User: A tryptophan, with its broad indole ring, stands out at the site this minibinder faces on ribose 5-phosphate isomerase B.

The target is: MKVAIGSDHAAFELKEKVKEYLRNKGIEVIDCGTYSIESVDYPDYAKKVAEKVKSKECHFGILMCGTGIGMSIAANKIKGIRAALCLFPDMATYARKHNDANVLVLPGRLMGIELAKWTVDAFLDSSFEGGRHERRVKKIEELEE

The starting binder is: HLSPRERVQQQLRAYREAYAKLEEELEEQAGDPKMSAAIRQMMALVGGKIRELEEADRILAAQ

A model of the two together, with the target as the first chain:
Amino acid sequence: MKVAIGSDHAAFELKEKVKEYLRNKGIEVIDCGTYSIESVDYPDYAKKVAEKVKSKECHFGILMCGTGIGMSIAANKIKGIRAALCLFPDMATYARKHNDANVLVLPGRLMGIELAKWTVDAFLDSSFEGGRHERRVKKIEELEE
Amino acid sequence: HLSPRERVQQQLRAYREAYAKLEEELEEQAGDPKMSAAIRQMMALVGGKIRELEEADRILAAQ
């Protein structure tokens, strides 16, 4: 499994901890930045991560900013991306199972590392259920046309 | 290695921390009505999880 990660400056420290956690689990992580606490524009990082997922270089993406709201909006502008802002593990589970989300968004100012780890695990360990959900995901894809 | 009740209490601490961070962010965003409304919705969701966990803790304490 290969995962792309990205954050703005507000979530830089959370991104570094999530990166270390994933690598310790044996997951290959592509760090798209940012690389310091210096102020940056979050849409640049949403784009970098989303393109890794869209191209299939990475199976999933994880984006982090202060509240997560801007990251989810920016990522969802990119064709083929279904980004889900998740505040806790249950949301990530359902984002995968029902919505076939391929990018997880975390609110880095609002989430401690334990909650973040549990939410990341729920996202990566859950599988799309298909069935009636597949029709609805296809309708989401059609909106991009 | 955690008991069921200890797991619930660990979760309560993490969710209460998240709720406190949301309260701080709500104050910071007080001048932005759309952001404030979004943060209040997030607080409602996290608060609901806290209430569920508090009920679970109360039930486990009675066993």

Model: That is the target's Trp118, which meets the binder's first helix. All structures and outcomes here are computed predictions, not measurements. Each mutant is compared with the incumbent, the best design so far.

User: Binder Gln10 touches Trp118, while binder Lys49 lies against the target's Phe88 and forms a salt bridge with its Asp90. Would Gln10Met with Lys49His help or hurt?

Model: Hurt, by prediction, and the mutant has no reliable placement. Histidine is shorter and mostly neutral, so it may lose the bridge, but either mutation could be responsible.

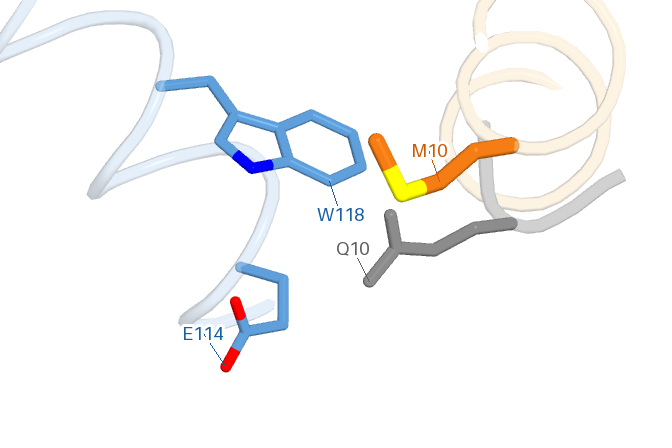
Gln10Met near the target's Glu114 and Trp118, with the old side chain gray, the new one orange and target residues blue. The close-ups each come from a single predicted structure, whose polar contacts are dashed; the text follows the consensus of the predictions, so the two can differ.

User: Binder Gln11 also touches Trp118. Binder Glu25 contacts the target's Thr67 and Leu110 and pairs with its Arg109. Does Gln11Asn with Glu25Phe sacrifice binding strength?

Model: Yes, predicted strength falls, and the binding geometry is uncertain. Phenylalanine cannot form a salt bridge, a plausible cost, though Gln11Asn may contribute.

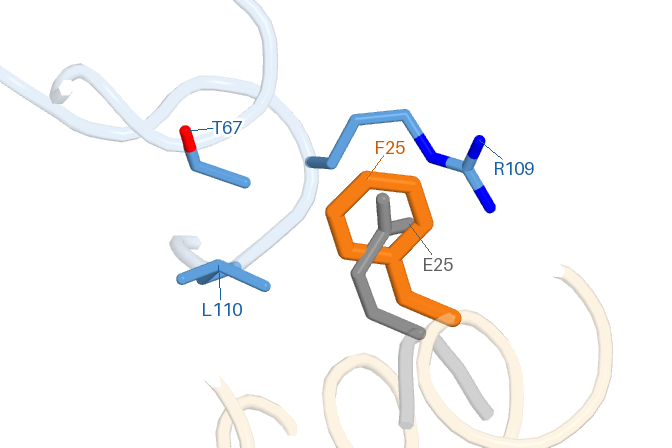
Glu25Phe beside the target's Thr67, Arg109 and Leu110.

User: Binder Leu45 rests on the target's Leu87 and Phe88, and Gln10 on Trp118. Sort Gln10Asn with Leu45Asn: stronger, weaker or unchanged?

Model: Weaker, as modelled, with no dependable pose. Short, polar asparagine may cover these greasy surfaces poorly at either position.

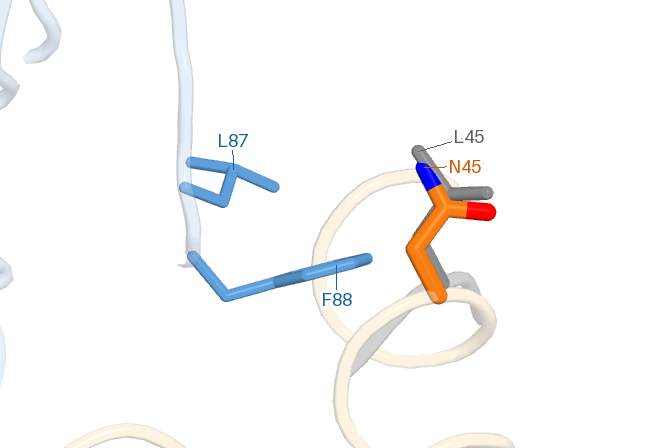
Leu45Asn beside the target's Leu87 and Phe88.

User: Is binding lost with Lys49Arg alone, at the contact with Phe88 and Asp90?

Model: Yes, predicted binding declines and the placement becomes doubtful. Arginine keeps the positive charge, so lysine's slimmer shape may matter too.

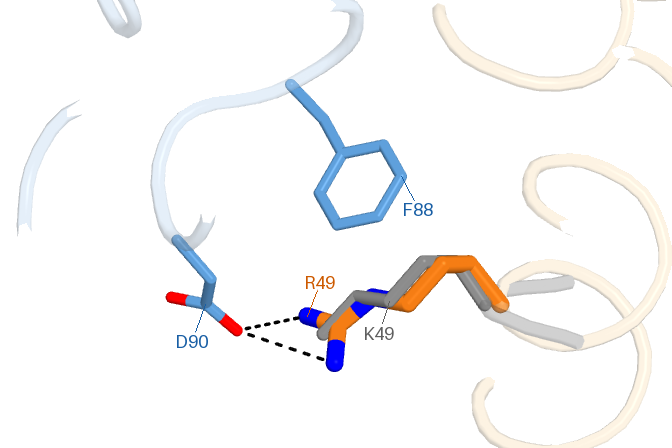
Lys49Arg beside the target's Phe88 and Asp90.

User: Binder Ala38 only grazes the target's Ile69. Is Ala38Val worth pursuing together with Lys49Arg at the Asp90 bridge?

Model: No, it is predicted to bind worse, again without a trustworthy pose. Lys49Arg does that alone, so this says little about valine.

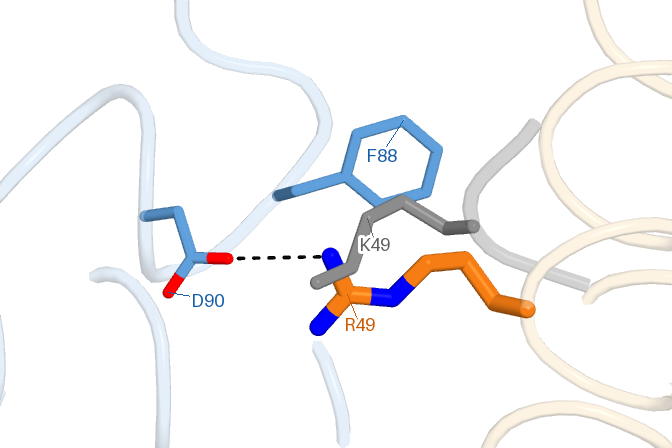
Lys49Arg, from the double mutant, near the target's Phe88 and Asp90.

User: Binder Val46 sits against Leu87 and Phe88, and Gln11 against Trp118. Would Gln11Tyr with Val46Met help or hurt?

Model: Neither, really, in the prediction. Tyr11 still meets Trp118, and Met46 still meets Leu87 and Phe88. The extra bulk seems tolerated but finds no new partners. The starting design remains the incumbent.

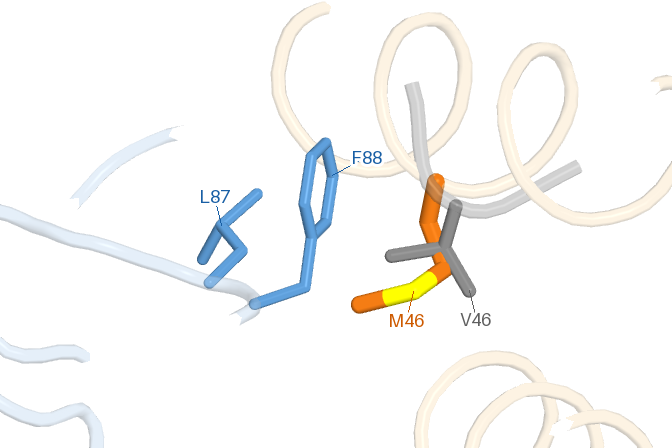
Val46Met beside the target's Leu87 and Phe88.

User: Binder Ala18 brushes the target's Leu110 and Leu115, while binder Pro33 has no consistent target contact. Does Ala18Ser with Pro33Arg sacrifice strength?

Model: No, predicted strength improves greatly, and this becomes the incumbent. Ser18 hydrogen-bonds to the backbone of Leu110, while Arg33 has no steady partner. A small hydroxyl anchoring a target loop is the likelier explanation, though neither mutation is tested alone.

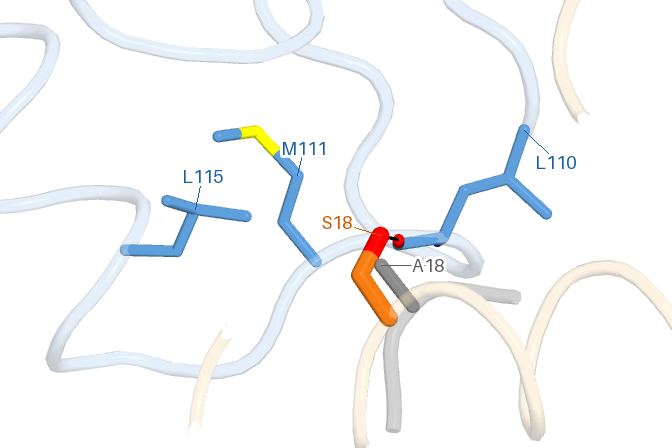
Ala18Ser beside the target's Leu110, Met111 and Leu115.

User: In this incumbent, Glu25 touches Leu110 and bridges to Arg109, and Gln10 touches Trp118. Which bin for Gln10Asn with Glu25Pro: stronger, weaker or unchanged?

Model: Much weaker, by prediction, with no reliable docking. Proline removes the charge and tends to disrupt helices, which probably matters, although Gln10Asn may share the blame.

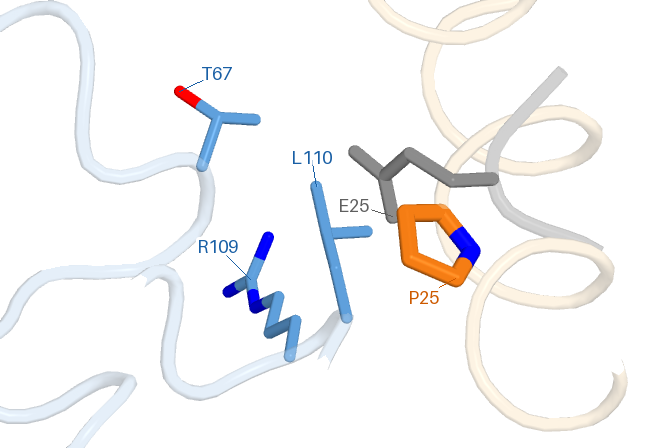
Glu25Pro near the target's Thr67, Arg109 and Leu110.

User: Binder Leu22 contacts Leu110, and binder Met42 contacts Ile69 and Leu87. Is binding lost with Leu22Tyr and Met42Tyr?

Model: Yes, predicted binding declines sharply. Tyr22 keeps Leu110. Tyr42 leaves Ile69, hydrogen-bonds to the backbone of Thr67, and touches Thr67, Leu87, Pro107 and Leu110. Ser18 trades its Leu110 bond for the backbone of the target's Gly112, which binder Glu17 and Lys21 now also touch, and Leu45 loses Phe88. The rings seem to push the binder into a poorer fit despite the new contacts.

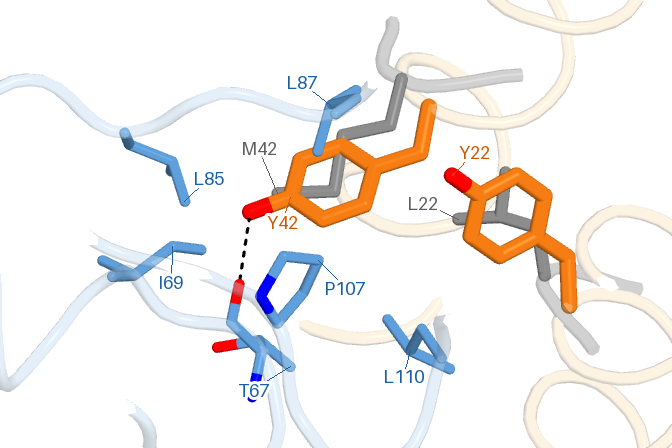
Met42Tyr and Leu22Tyr among the target's Thr67, Ile69, Leu87, Pro107 and Leu110.

User: Leu45 lies on Leu87 and Phe88 in the incumbent. Is Leu45Arg worth pursuing?

Model: Yes, it is predicted to bind better and becomes the incumbent. Arg45 gives up Leu87, keeps Phe88 and reaches the target's Met91. Elsewhere, Glu25 regains Thr67 and binder Met35 regains Ile69. Arginine's long stem can probably cover nonpolar surface that asparagine cannot reach.

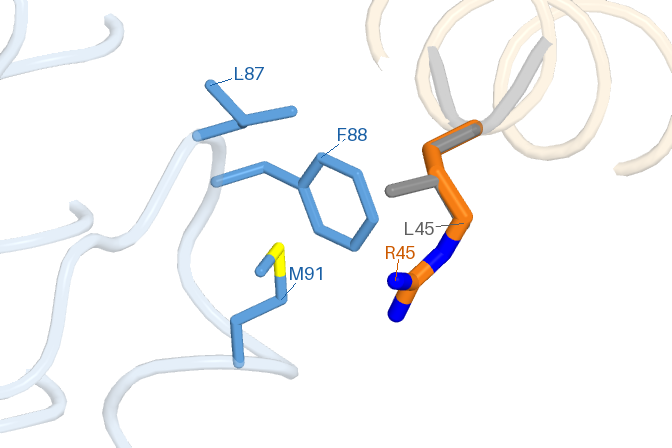
Leu45Arg beside the target's Leu87, Phe88 and Met91.

User: Ala38 skims Ile69, and Lys49 holds Phe88 and Asp90. Would Ala38Asn with Lys49Ala help or hurt?

Model: Hurt badly, as computed, leaving no credible pose. Alanine offers neither lysine's reach nor its charge, making it the likelier cause, but this pair cannot settle that.

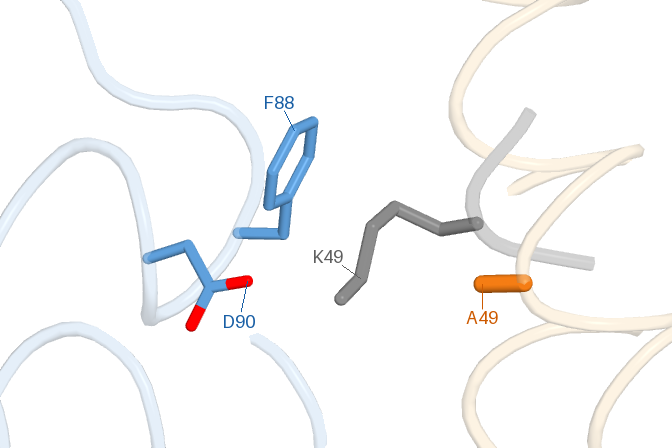
Lys49Ala near the target's Phe88 and Asp90.

User: Binder Ala14 touches Trp118, and binder Tyr15 contacts the target's Phe88 and Leu115. Does Ala14Met with Tyr15Asp sacrifice strength?

Model: Yes, a large amount in the prediction, and the placement is unresolved. Aspartate would replace a ring with a charge beside hydrophobic residues, and methionine might crowd Trp118. Either could be costly.

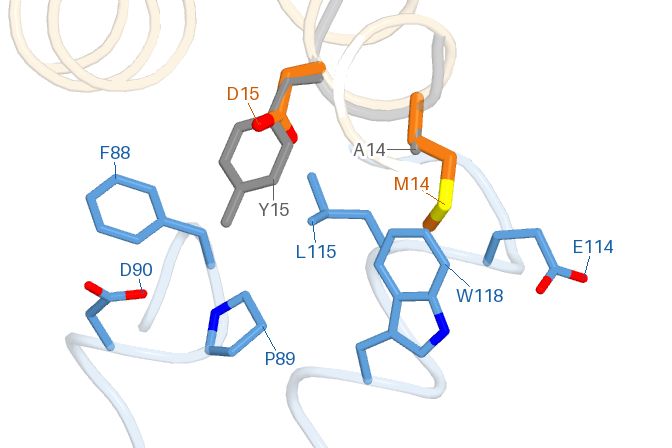
Tyr15Asp and Ala14Met, laid onto the incumbent's pose, near the target's Phe88, Asp90, Leu115 and Trp118.

User: Binder Ile39 makes only glancing contact with Thr67 and Leu110, as Ala38 does with Ile69. Sort Ala38Asn with Ile39Leu: stronger, weaker or unchanged?

Model: Stronger, by prediction, and it takes over as incumbent. Asn38 settles against Ile69, while Leu39 just brushes Leu110. Fuller coverage of Ile69 may explain the gain, though leucine also suits helices better than isoleucine, so the credit stays with the pair.

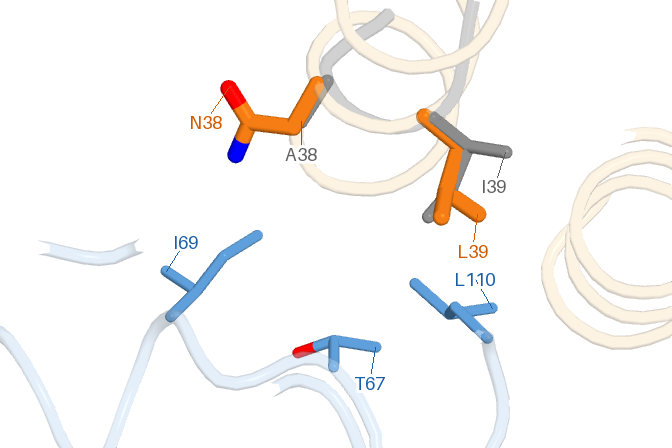
Ile39Leu and Ala38Asn near the target's Thr67, Ile69 and Leu110.

User: Lys49 still meets Phe88 and Asp90. Is binding lost with Lys49Ala alone?

Model: Yes, predicted binding drops steeply and the pose is unreliable. This isolates the lysine, whose stem and charge apparently both suit this spot, and suggests its removal explains the earlier loss alongside Ala38Asn.

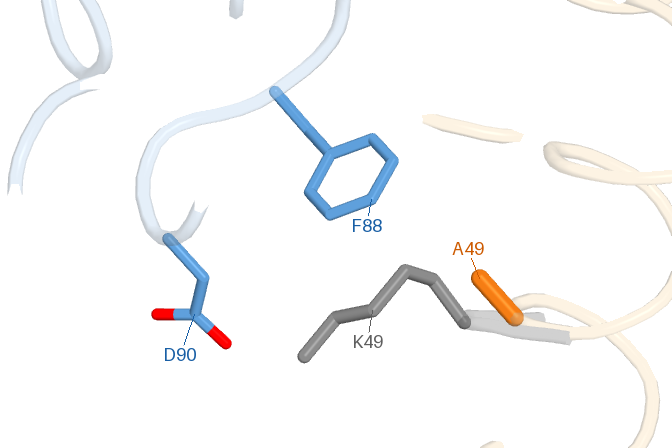
Lys49Ala, as a single mutation, near the target's Phe88 and Asp90.

User: Binder Lys21 lies along the target's Arg109, Leu110 and Met111, while binder Asp57 has no lasting target contact. Is Lys21Ser with Asp57Glu worth pursuing?

Model: No, it is expected to bind worse. Ser21 keeps only Leu110, and Glu57 finds no steady partner. Serine is probably too short to span the loop.

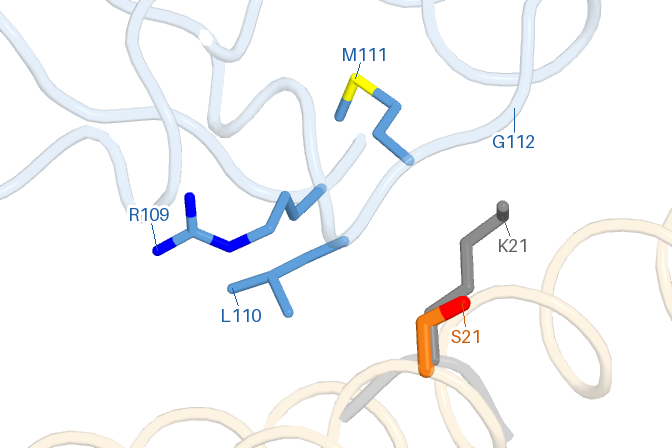
Lys21Ser, from the double mutant, beside the target's Arg109, Leu110 and Met111.

User: Would Lys21Ser alone, at that same loop contact, help or hurt?

Model: Hurt, the prediction says. Ser21 again touches Leu110 but misses Arg109 and Met111, so this mutation is enough for a loss without Asp57Glu. Lysine's length seems useful here.

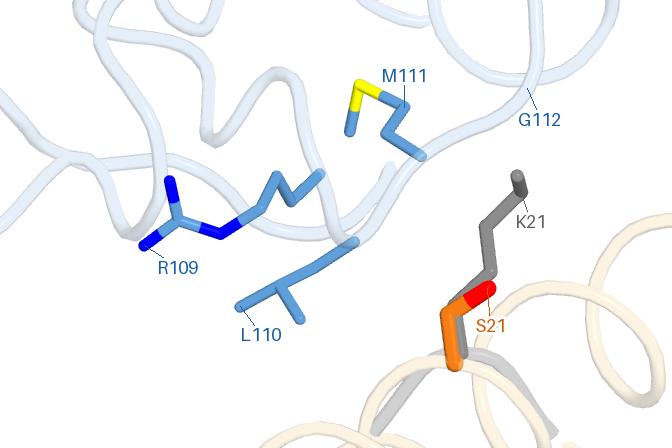
Lys21Ser alone beside the target's Arg109, Leu110 and Met111.

User: Which design comes out best overall?

Model: The incumbent carrying Ala18Ser, Pro33Arg, Ala38Asn, Ile39Leu and Leu45Arg. It is predicted to bind far better than the start, with a confidently modelled interface.

Its sequence is: HLSPRERVQQQLRAYRESYAKLEEELEEQAGDRKMSANLRQMMARVGGKIRELEEADRILAAQ

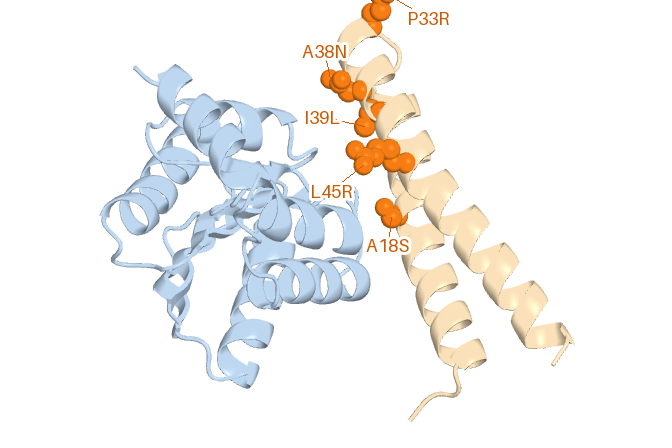
The final complex, with the target pale blue, the binder pale orange and the side chains that differ from the start as orange spheres.

User: What does this target want from a binder?

Model: The predictions favor two helices covering a largely hydrophobic surface, held by a few well-placed polar contacts. On the first helix, binder Gln10, Gln11 and Ala14 meet Trp118, and the ring of Tyr15 covers Phe88 and Leu115. The target loop around Leu110 suits a small hydrogen-bonding residue at binder position 18, a long side chain at 21, leucine at 22 and an acid at 25 for Arg109.

On the second helix, Met35, Asn38 and Met42 cover Ile69, and a nonpolar residue at 46 meets Leu87 and Phe88. The clearest single-mutation evidence there favors arginine at 45, reaching Met91, and lysine at 49, pairing with Asp90.

The predictions argue against replacing Lys49, even with arginine, or shortening Lys21 to serine. From paired mutations, they also caution against losing the acid at 25, putting aspartate at 15, or placing tyrosines at both 22 and 42.